# Reading substitutions in a minibinder for integration host factor subunit alpha

The starting design is a helical minibinder of 90 residues, and it has no well-defined seat on its target, integration host factor subunit alpha from Alphaproteobacteria. All structures and outcomes here are computed rather than measured, so real binding may differ.

Target sequence: MSKTITRADLSESVAQRAGLSKAEATRLTDRMFELIGEALMSGETVKLTGFGSLQVRARAERIGRNPRTGKEHIISPRNTVVLTPGQHLRQTLDDLKR

Starting design: PSFVEELIEKYKNESAPGRFELFASVMIQIRKKYGSLEEAMRQIKRFYKRLKKEDPGDADVFLFLVIMFGEDVFPDKNFNAREFVRFLLQ

A model of the two together, with the target as the first chain:
């Protein structure tokens, strides 16, 4: 079974690690994903040293707006952004299963 | 020019993929450049404050990376993300 780390999981981790409010942690997390999204619009791989890489799997067919938030994103039913975890992240995820 | 000023000049010349990768590497480069945790923390604060003047949103991204990956870059048992973030935000 594959591990999935959600935006909400990351935001909660940020708040706990830094002693930040939920709102502050969400702001930081959202800005991180906004930058990643901009980089991935070109279809290029984004690398995080020691963390892994992000790829667009099966090219996005169009840009849609989320009707609830108004944010633009590239999603299709068969197209996803895939995080390929590096050794550090994979080890952290394995520790969480215990 | 200081090492931090060199990093800021690199940042100014980067596209979005390059900026993200630079932010991820900044902590490692500063750790390698400066031998003590205390000095590295001061230089990271200097970088953060300079970045914030350029783009507060990008500074938020860098802060996210410090919070999430600082322990991996500084495996010294004295590293504390809460104290470091408080230090950066002073």
């Amino acid at each position: 079974m594959s591990k999935t780390i959600t935006r909400a999981d990351l935001s909660e981790s940020v708040a706990q690690r830094a002693g930040l409010s939920k709102a502050e942690a969400t702001r930081l997390t959202d800005r991180m994903f906004e930058l990643i999204g901009e980089a991935l619009m070109s279809g290029e791989t984004v690398k995080l040293t020691g963390f892994g890489s992000l790829q667009v799997r099966a090219r996005a067919e169009r840009i849609g707006r989320n009707p609830r938030t108004g944010k633009e994103h590239i999603i299709s039913p068969r197209n996803t952004v895939v995080l390929t975890p590096g050794q550090h992240l994979r080890q952290t995820l394995d520790d969480l299963k215990r | 020019p200081s090492f931090v000023e060199e990093l800021i000049e690199k940042y100014k010349n980067e596209s979005a993929p390059g900026r993200f990768e630079l932010f991820a590497s900044v902590m490692i480069q500063i750790r390698k450049k400066y031998g003590s945790l205390e000095e590295a923390m001061r230089q990271i604060k200097r970088f953060y404050k300079r970045l914030k003047k350029e783009d507060p949103g990008d500074a938020d991204v860098f802060l996210f990376l410090v919070i999430m990956f600082g322990e991996d870059v500084f495996p010294d048992k004295n590293f504390n993300a809460r104290e470091f973030v408080r230090f950066l935000l002073q």

Each mutant is built from the current lead and compared with it, beginning with the starting design. Residues belong to the binder unless marked as the target's.

## 1. F64W

Q: Suppose F64W is introduced. What happens to binding?

A: Probably little, and the starting design remains the lead. Neither aromatic ring at this helix 4 position gives a dependable placement, so contacts cannot be compared.

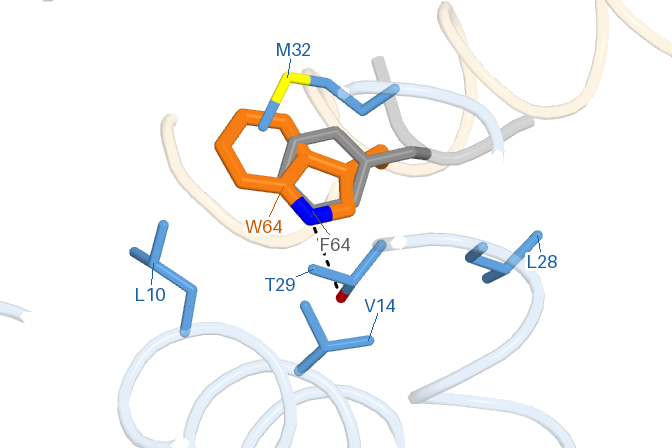
F64W, with the old side chain gray, the new one orange and target L10, V14, L28, T29 and M32 blue. The close-ups each come from a single predicted structure, whose polar contacts are dashed; the text counts only contacts that most of the models share.

## 2. I67L

Q: Will the target be bound less tightly after I67L?

A: Yes, the prediction is for looser binding, so I67 stays. Leucine only shifts the branch point of this helix 4 side chain, and with neither design reliably placed, the cause is unclear.

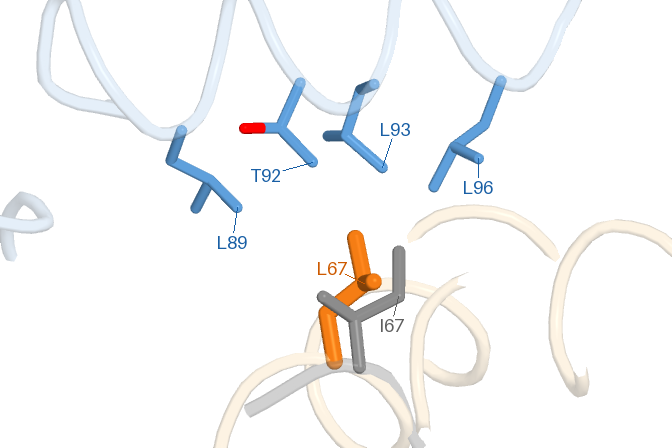
I67L, with the old binder overlaid on the new pose, beside target L89, T92, L93 and L96.

## 3. I28L

Q: Is I28L affinity-enhancing, affinity-reducing or affinity-neutral?

A: Affinity-neutral, as modelled, and it is not carried forward. The new leucine, on helix 2, finds no consistent partner on the target.

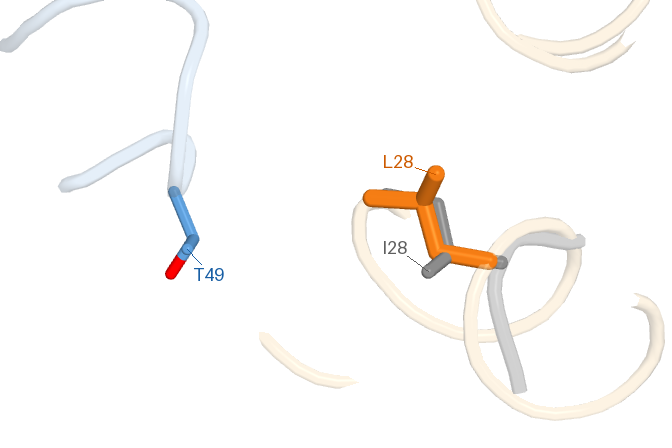
I28L near target T49.

## 4. F64R

Q: Is the F64R mutant a stronger binder than the current lead?

A: No, it is predicted to be weaker and is dropped. A flexible, positively charged side chain replaces a nonpolar ring, but the placement is too uncertain to identify a lost contact.

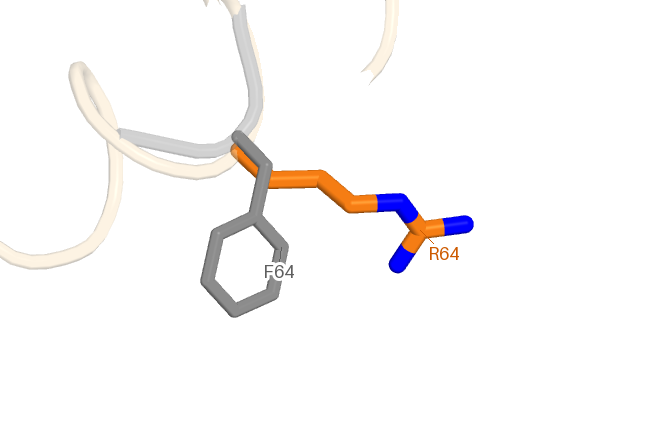
F64R, with the old binder overlaid on the new pose and no target residue near enough to draw.

## 5. F64Q

Q: Following F64Q, how does the binder compare with the current lead?

A: It is expected to bind worse, so F64 stays. The pose is again unresolved. Neutral glutamine and charged arginine both fall behind where tryptophan does not, suggesting a preference for nonpolar bulk.

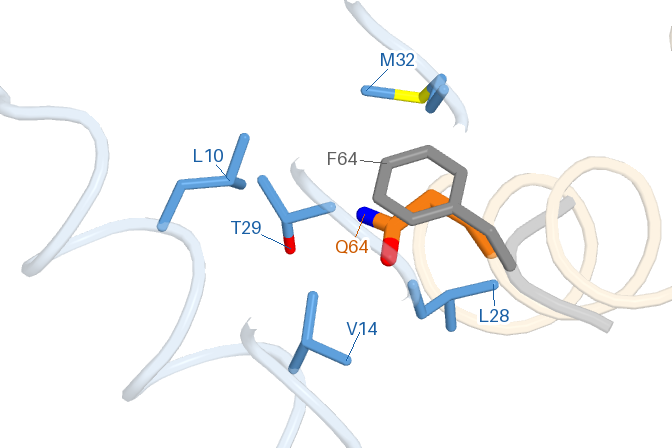
F64Q among target L10, V14, L28, T29 and M32.

## 6. A24S

Q: Suppose A24S is introduced. What happens to binding?

A: It is predicted to improve, and this mutant becomes the current lead. The binder now has a defined pose, in which S24 on helix 2 hydrogen-bonds to the backbone and side chain of target T49. The added hydroxyl plausibly anchors the helix to this target loop while taking up little extra room.

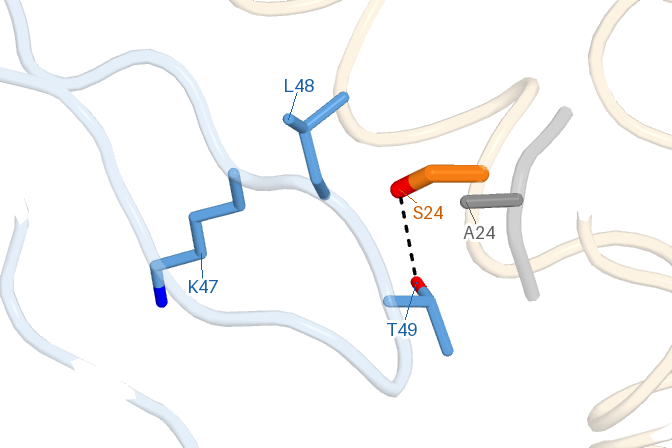
A24S beside target K47, L48 and T49.

## 7. L63I and L65V

Q: Will the target be bound less tightly after L63I and L65V?

A: Yes, far less tightly in the prediction, and the pair is dropped. In the lead, L63 rests against target L28 and L65 against target M32; the mutant has no settled pose. Side chains that branch next to the backbone may suit helix 4 poorly here, though neither substitution is tested alone.

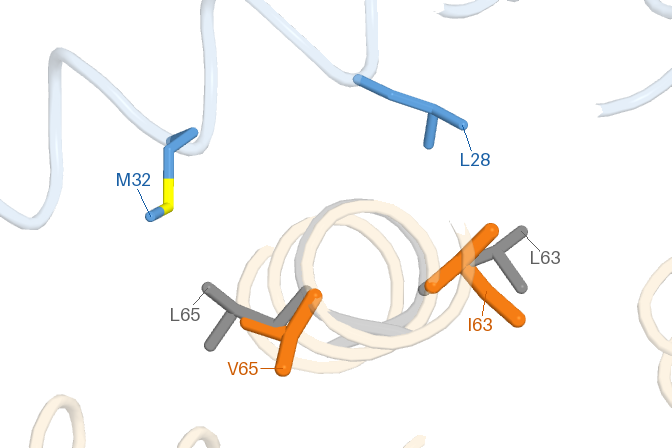
L63I and L65V with target L28 and M32.

## 8. I67K

Q: Is I67K affinity-enhancing, affinity-reducing or affinity-neutral?

A: It is predicted to be strongly affinity-reducing, so the lead stands. I67 covers target V14 and A18, and with lysine the binder loses its defined placement. This nonpolar patch probably offers little to offset burying a charge. The earlier result with leucine hints that shape matters too.

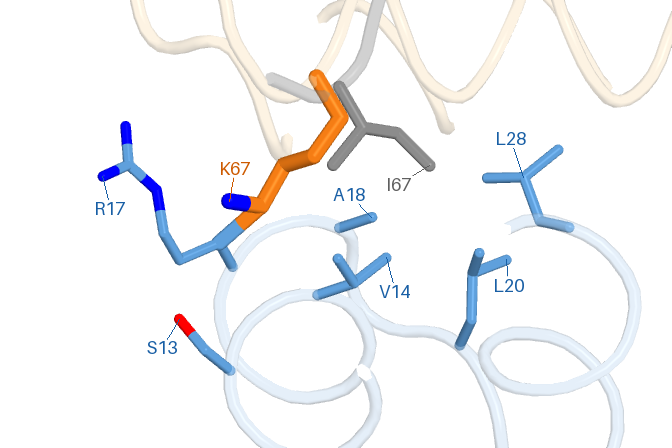
I67K near target V14, R17, A18 and L20.

## 9. E21F and G57Y

Q: Is the mutant with E21F and G57Y a stronger binder than the current lead?

A: No, it is computed to be far weaker and is set aside. In the lead, E21 on helix 2 only grazes target K47, as G57 on helix 4 does target R31. The mutant cannot be placed reliably. Such light contacts hardly explain the loss, although either new ring might crowd the interface.

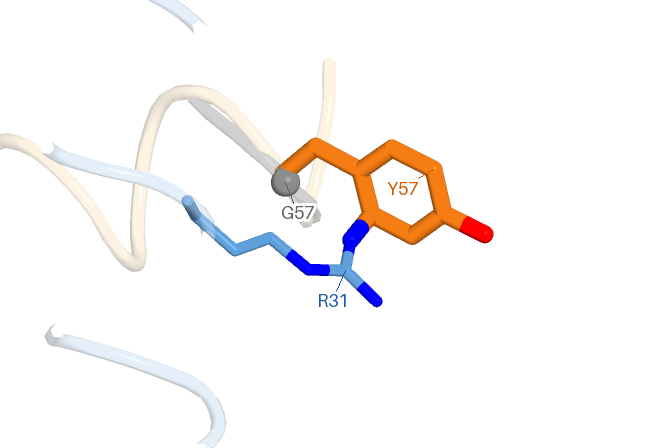
G57Y beside target R31.

## 10. F64I

Q: Following F64I, how does the binder compare with the current lead?

A: It is expected to bind far worse, and F64 is kept. The ring nestles among V14, L28, T29 and M32 on the target's helices, whereas isoleucine leaves the pose uncertain. Nonpolar character alone seems insufficient: the site appears to favor a large aromatic surface.

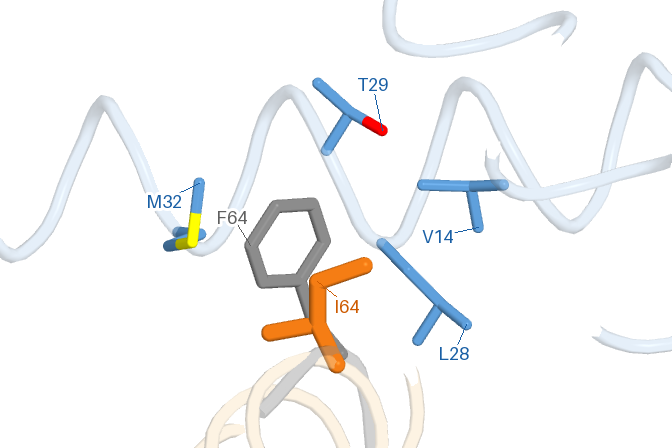
F64I among target V14, L28, T29 and M32.

## 11. S25A

Q: Suppose S25A is introduced. What happens to binding?

A: It is predicted to weaken, so S25 stays. This helix 2 serine brushes target T49, while alanine makes no lasting contact. Farther away, target E38 loses its packing with A16 and its salt bridge with R19, so removing the hydroxyl may alter how the helix sits.

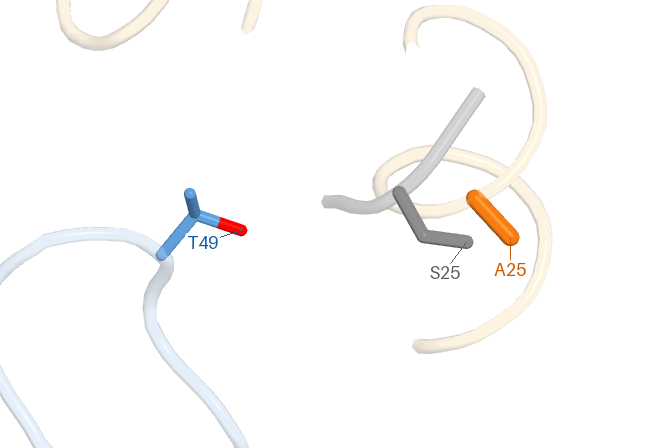
S25A beside target T49.

## 12. A16S

Q: Will the target be bound less tightly after A16S?

A: Yes, less tightly as modelled, and the lead is unchanged. A16, at the start of helix 2, lies against target E38 and A39. Serine does not hold these contacts, and the salt bridge from R19 to target E38 also goes. A plain methyl group seems to fit better than a polar one.

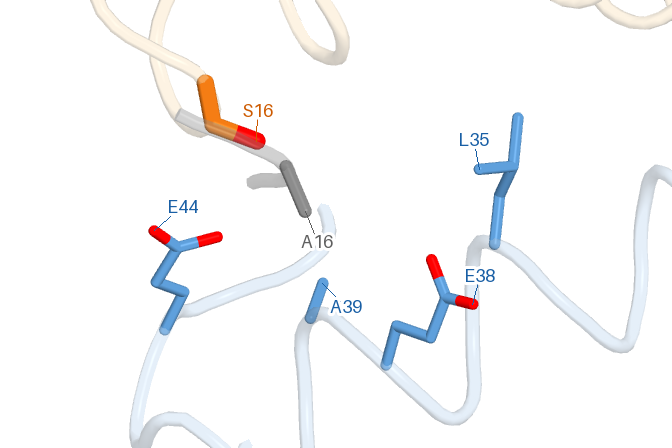
A16S near target L35, E38, A39 and E44.

## 13. S24E and F64L

Q: Are S24E and F64L together affinity-enhancing, affinity-reducing or affinity-neutral?

A: Strongly affinity-reducing in the prediction, and neither is kept. No clear pose remains. Glutamate replaces the hydroxyl that bonds to target T49, and leucine replaces the ring amid target V14, L28, T29 and M32. Either change could account for the result.

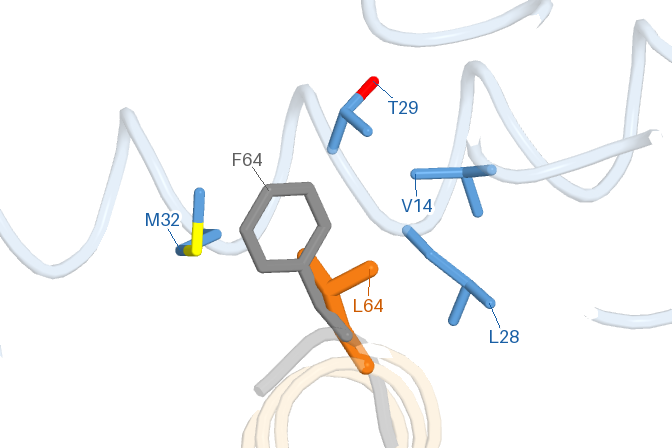
F64L among target V14, L28, T29 and M32.

## 14. A16G and I67E

Q: Is the mutant with A16G and I67E a stronger binder than the current lead?

A: No, it is expected to be far weaker and is discarded. Its position on the target becomes uncertain. Glycine removes the methyl that meets target E38 and A39, while glutamate puts a charge where I67 meets target V14 and A18. The latter echoes I67K, but the effects cannot be separated.

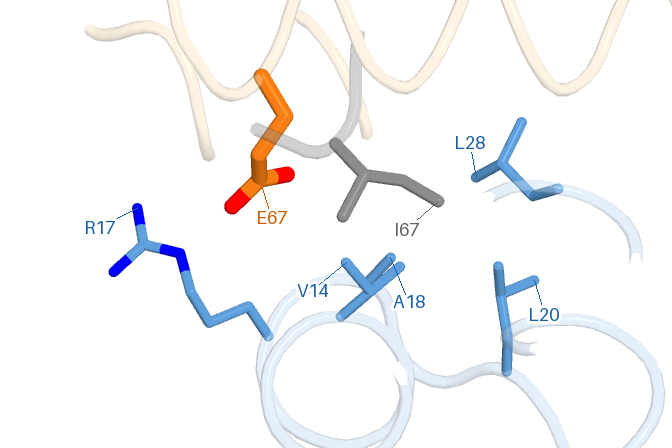
I67E near target V14, R17, A18 and L20.

## 15. P17L and F69Y

Q: Following P17L and F69Y, how does the binder compare with the current lead?

A: Its predicted binding is worse, so the lead stands. On helix 2, leucine keeps proline's contact with target A39 but trades target S42 and E44 for V46. On helix 4, tyrosine meets target G50 and H88 in place of F51, perhaps to accommodate its hydroxyl. R19 also loses its salt bridge to target E38, and M68 its packing against target R17. Each substitution's share is unknown.

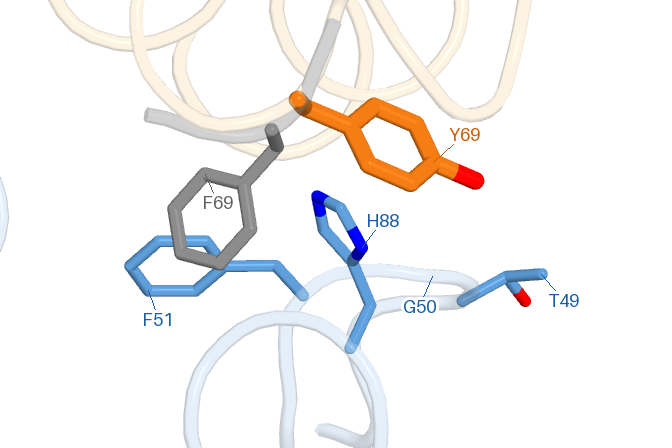
F69Y with target T49, G50, F51 and H88.

## 16. P17G

Q: Suppose P17G is introduced. What happens to binding?

A: It is expected to improve, and P17G joins A24S in the current lead. Proline's packing against target A39, S42 and E44 gives way to a backbone hydrogen bond with target E44. Glycine has the backbone NH that proline lacks, and its small size may let the target loop approach. S15 also gains a hydrogen bond to target E44 and F20 reaches target K47, though L65 leaves target M32.

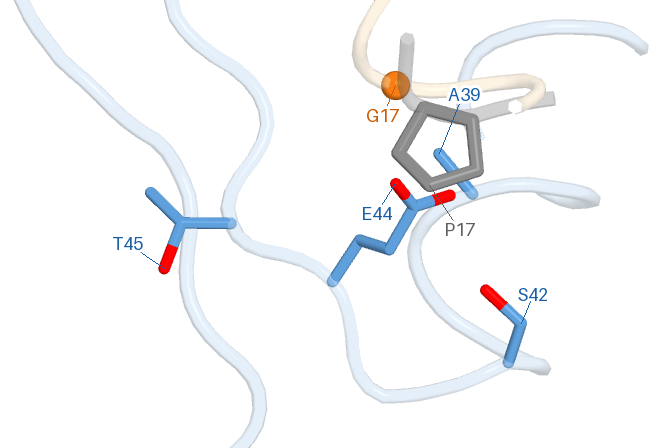
P17G beside target A39, S42, E44 and T45.

## 17. R19I and F20E

Q: Will the target be bound less tightly after R19I and F20E?

A: Yes, far less tightly by prediction, so both helix 2 substitutions are dropped. R19 lies along target L35 and pairs with target E38; isoleucine forms no salt bridge and only skims that leucine. F20 spans target M32, L35, I36, V46, K47 and L48, whereas glutamate meets target L48 and T49, hydrogen-bonding to the latter. Packing by A16, E21 and F23 is also lost. The new bonds apparently cannot repay these losses.

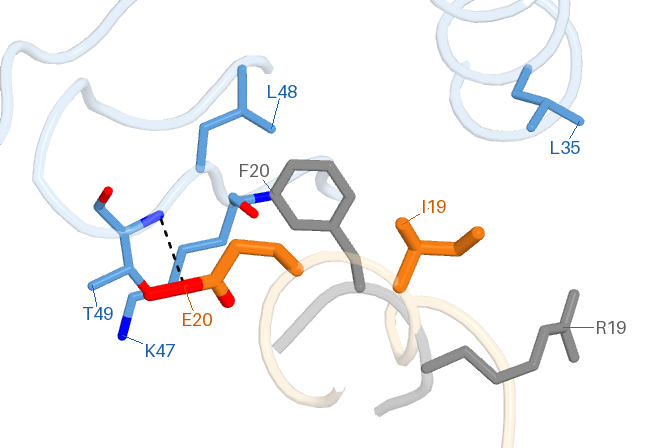
F20E and R19I, with the old binder overlaid on the new pose, near target L35, K47, L48 and T49.

## 18. F20D and S25Q

Q: Are F20D and S25Q together affinity-enhancing, affinity-reducing or affinity-neutral?

A: They are computed to be strongly affinity-reducing and are not kept. Of the ring's partners, aspartate retains only target V46 and L48, while glutamine, like serine, just brushes target T49. S24 shifts its packing from target L48 to T49, R19 loses its salt bridge, and F23 leaves target L35. A short, charged side chain facing a nonpolar patch is the likelier cause, though it is not isolated.

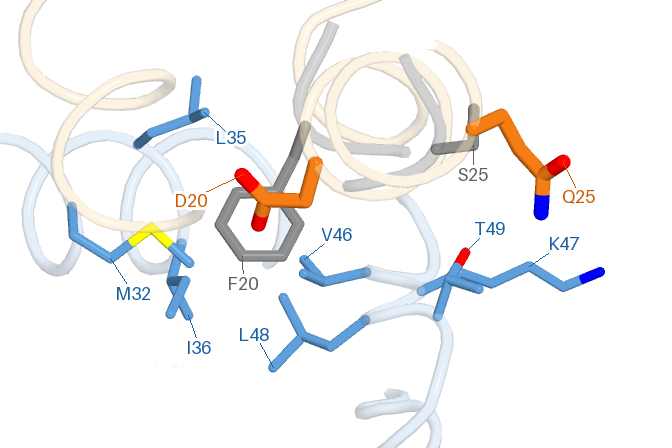
F20D and S25Q with target M32, L35, I36, V46, L48 and T49.

## 19. F20I and A81L

Q: Is the mutant with F20I and A81L a stronger binder than the current lead?

A: Yes, it is predicted to be stronger and becomes the lead. Isoleucine gives up target M32 and K47 but still covers the nonpolar target residues L35, I36, V46 and L48. On helix 5, leucine lies against target R17, which alanine scarcely reaches. S24 gains packing with target T49 and L65 with target M32, while F23 loses packing with target L35, and M68 with target V14 and R17. The gain may come from either substitution or both.

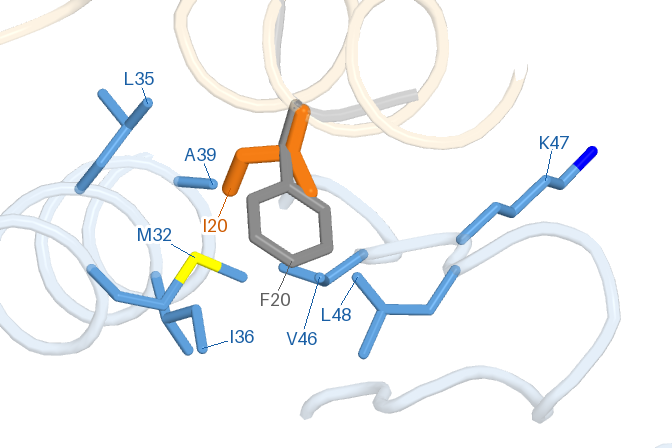
F20I among target M32, L35, I36, V46, K47 and L48.

## What this target wants from a binder

The best design overall is mutant 19, which carries P17G, F20I, A24S and A81L. It ranks far above the start, with a confidently predicted interface.

Final design: PSFVEELIEKYKNESAGGRIELFSSVMIQIRKKYGSLEEAMRQIKRFYKRLKKEDPGDADVFLFLVIMFGEDVFPDKNFNLREFVRFLLQ

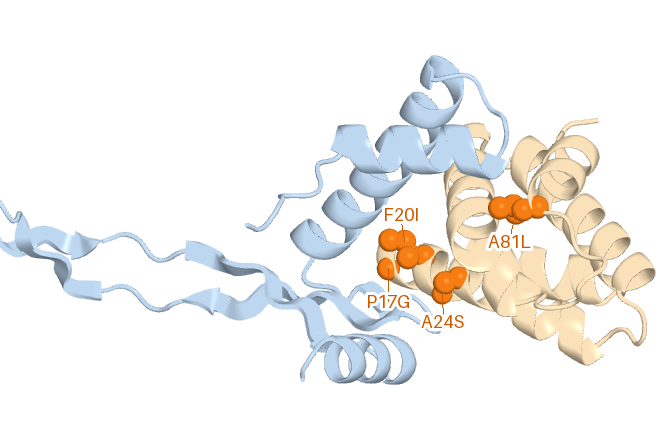
The whole final complex, with the target pale blue, the binder pale orange and side chains that differ from the start as orange spheres.

Along helix 2, the predictions favor small residues around a nonpolar anchor. A16 fits against target E38 and A39, G17 offers its backbone to target E44, and serines at 24 and 25 face target T49, with S24 supplying hydrogen bonds. Between them, R19 pairs with target E38, and isoleucine or phenylalanine at 20 covers target L35, I36, V46 and L48.

Along helix 4, they favor nonpolar side chains of particular shapes: an aromatic ring at 64 among target V14, L28, T29 and M32, and isoleucine at 67 against target V14 and A18. Leucines at 63 and 65, and at 81 on helix 5, extend the packing, though their support comes only from paired substitutions.

The predictions argue against polar or smaller aliphatic residues at 64, charge or leucine at 67, serine at 16 and alanine at 25. Less certainly, because these changes come in pairs, they also disfavor acidic residues at 20 and bulky rings at 21 and 57 together.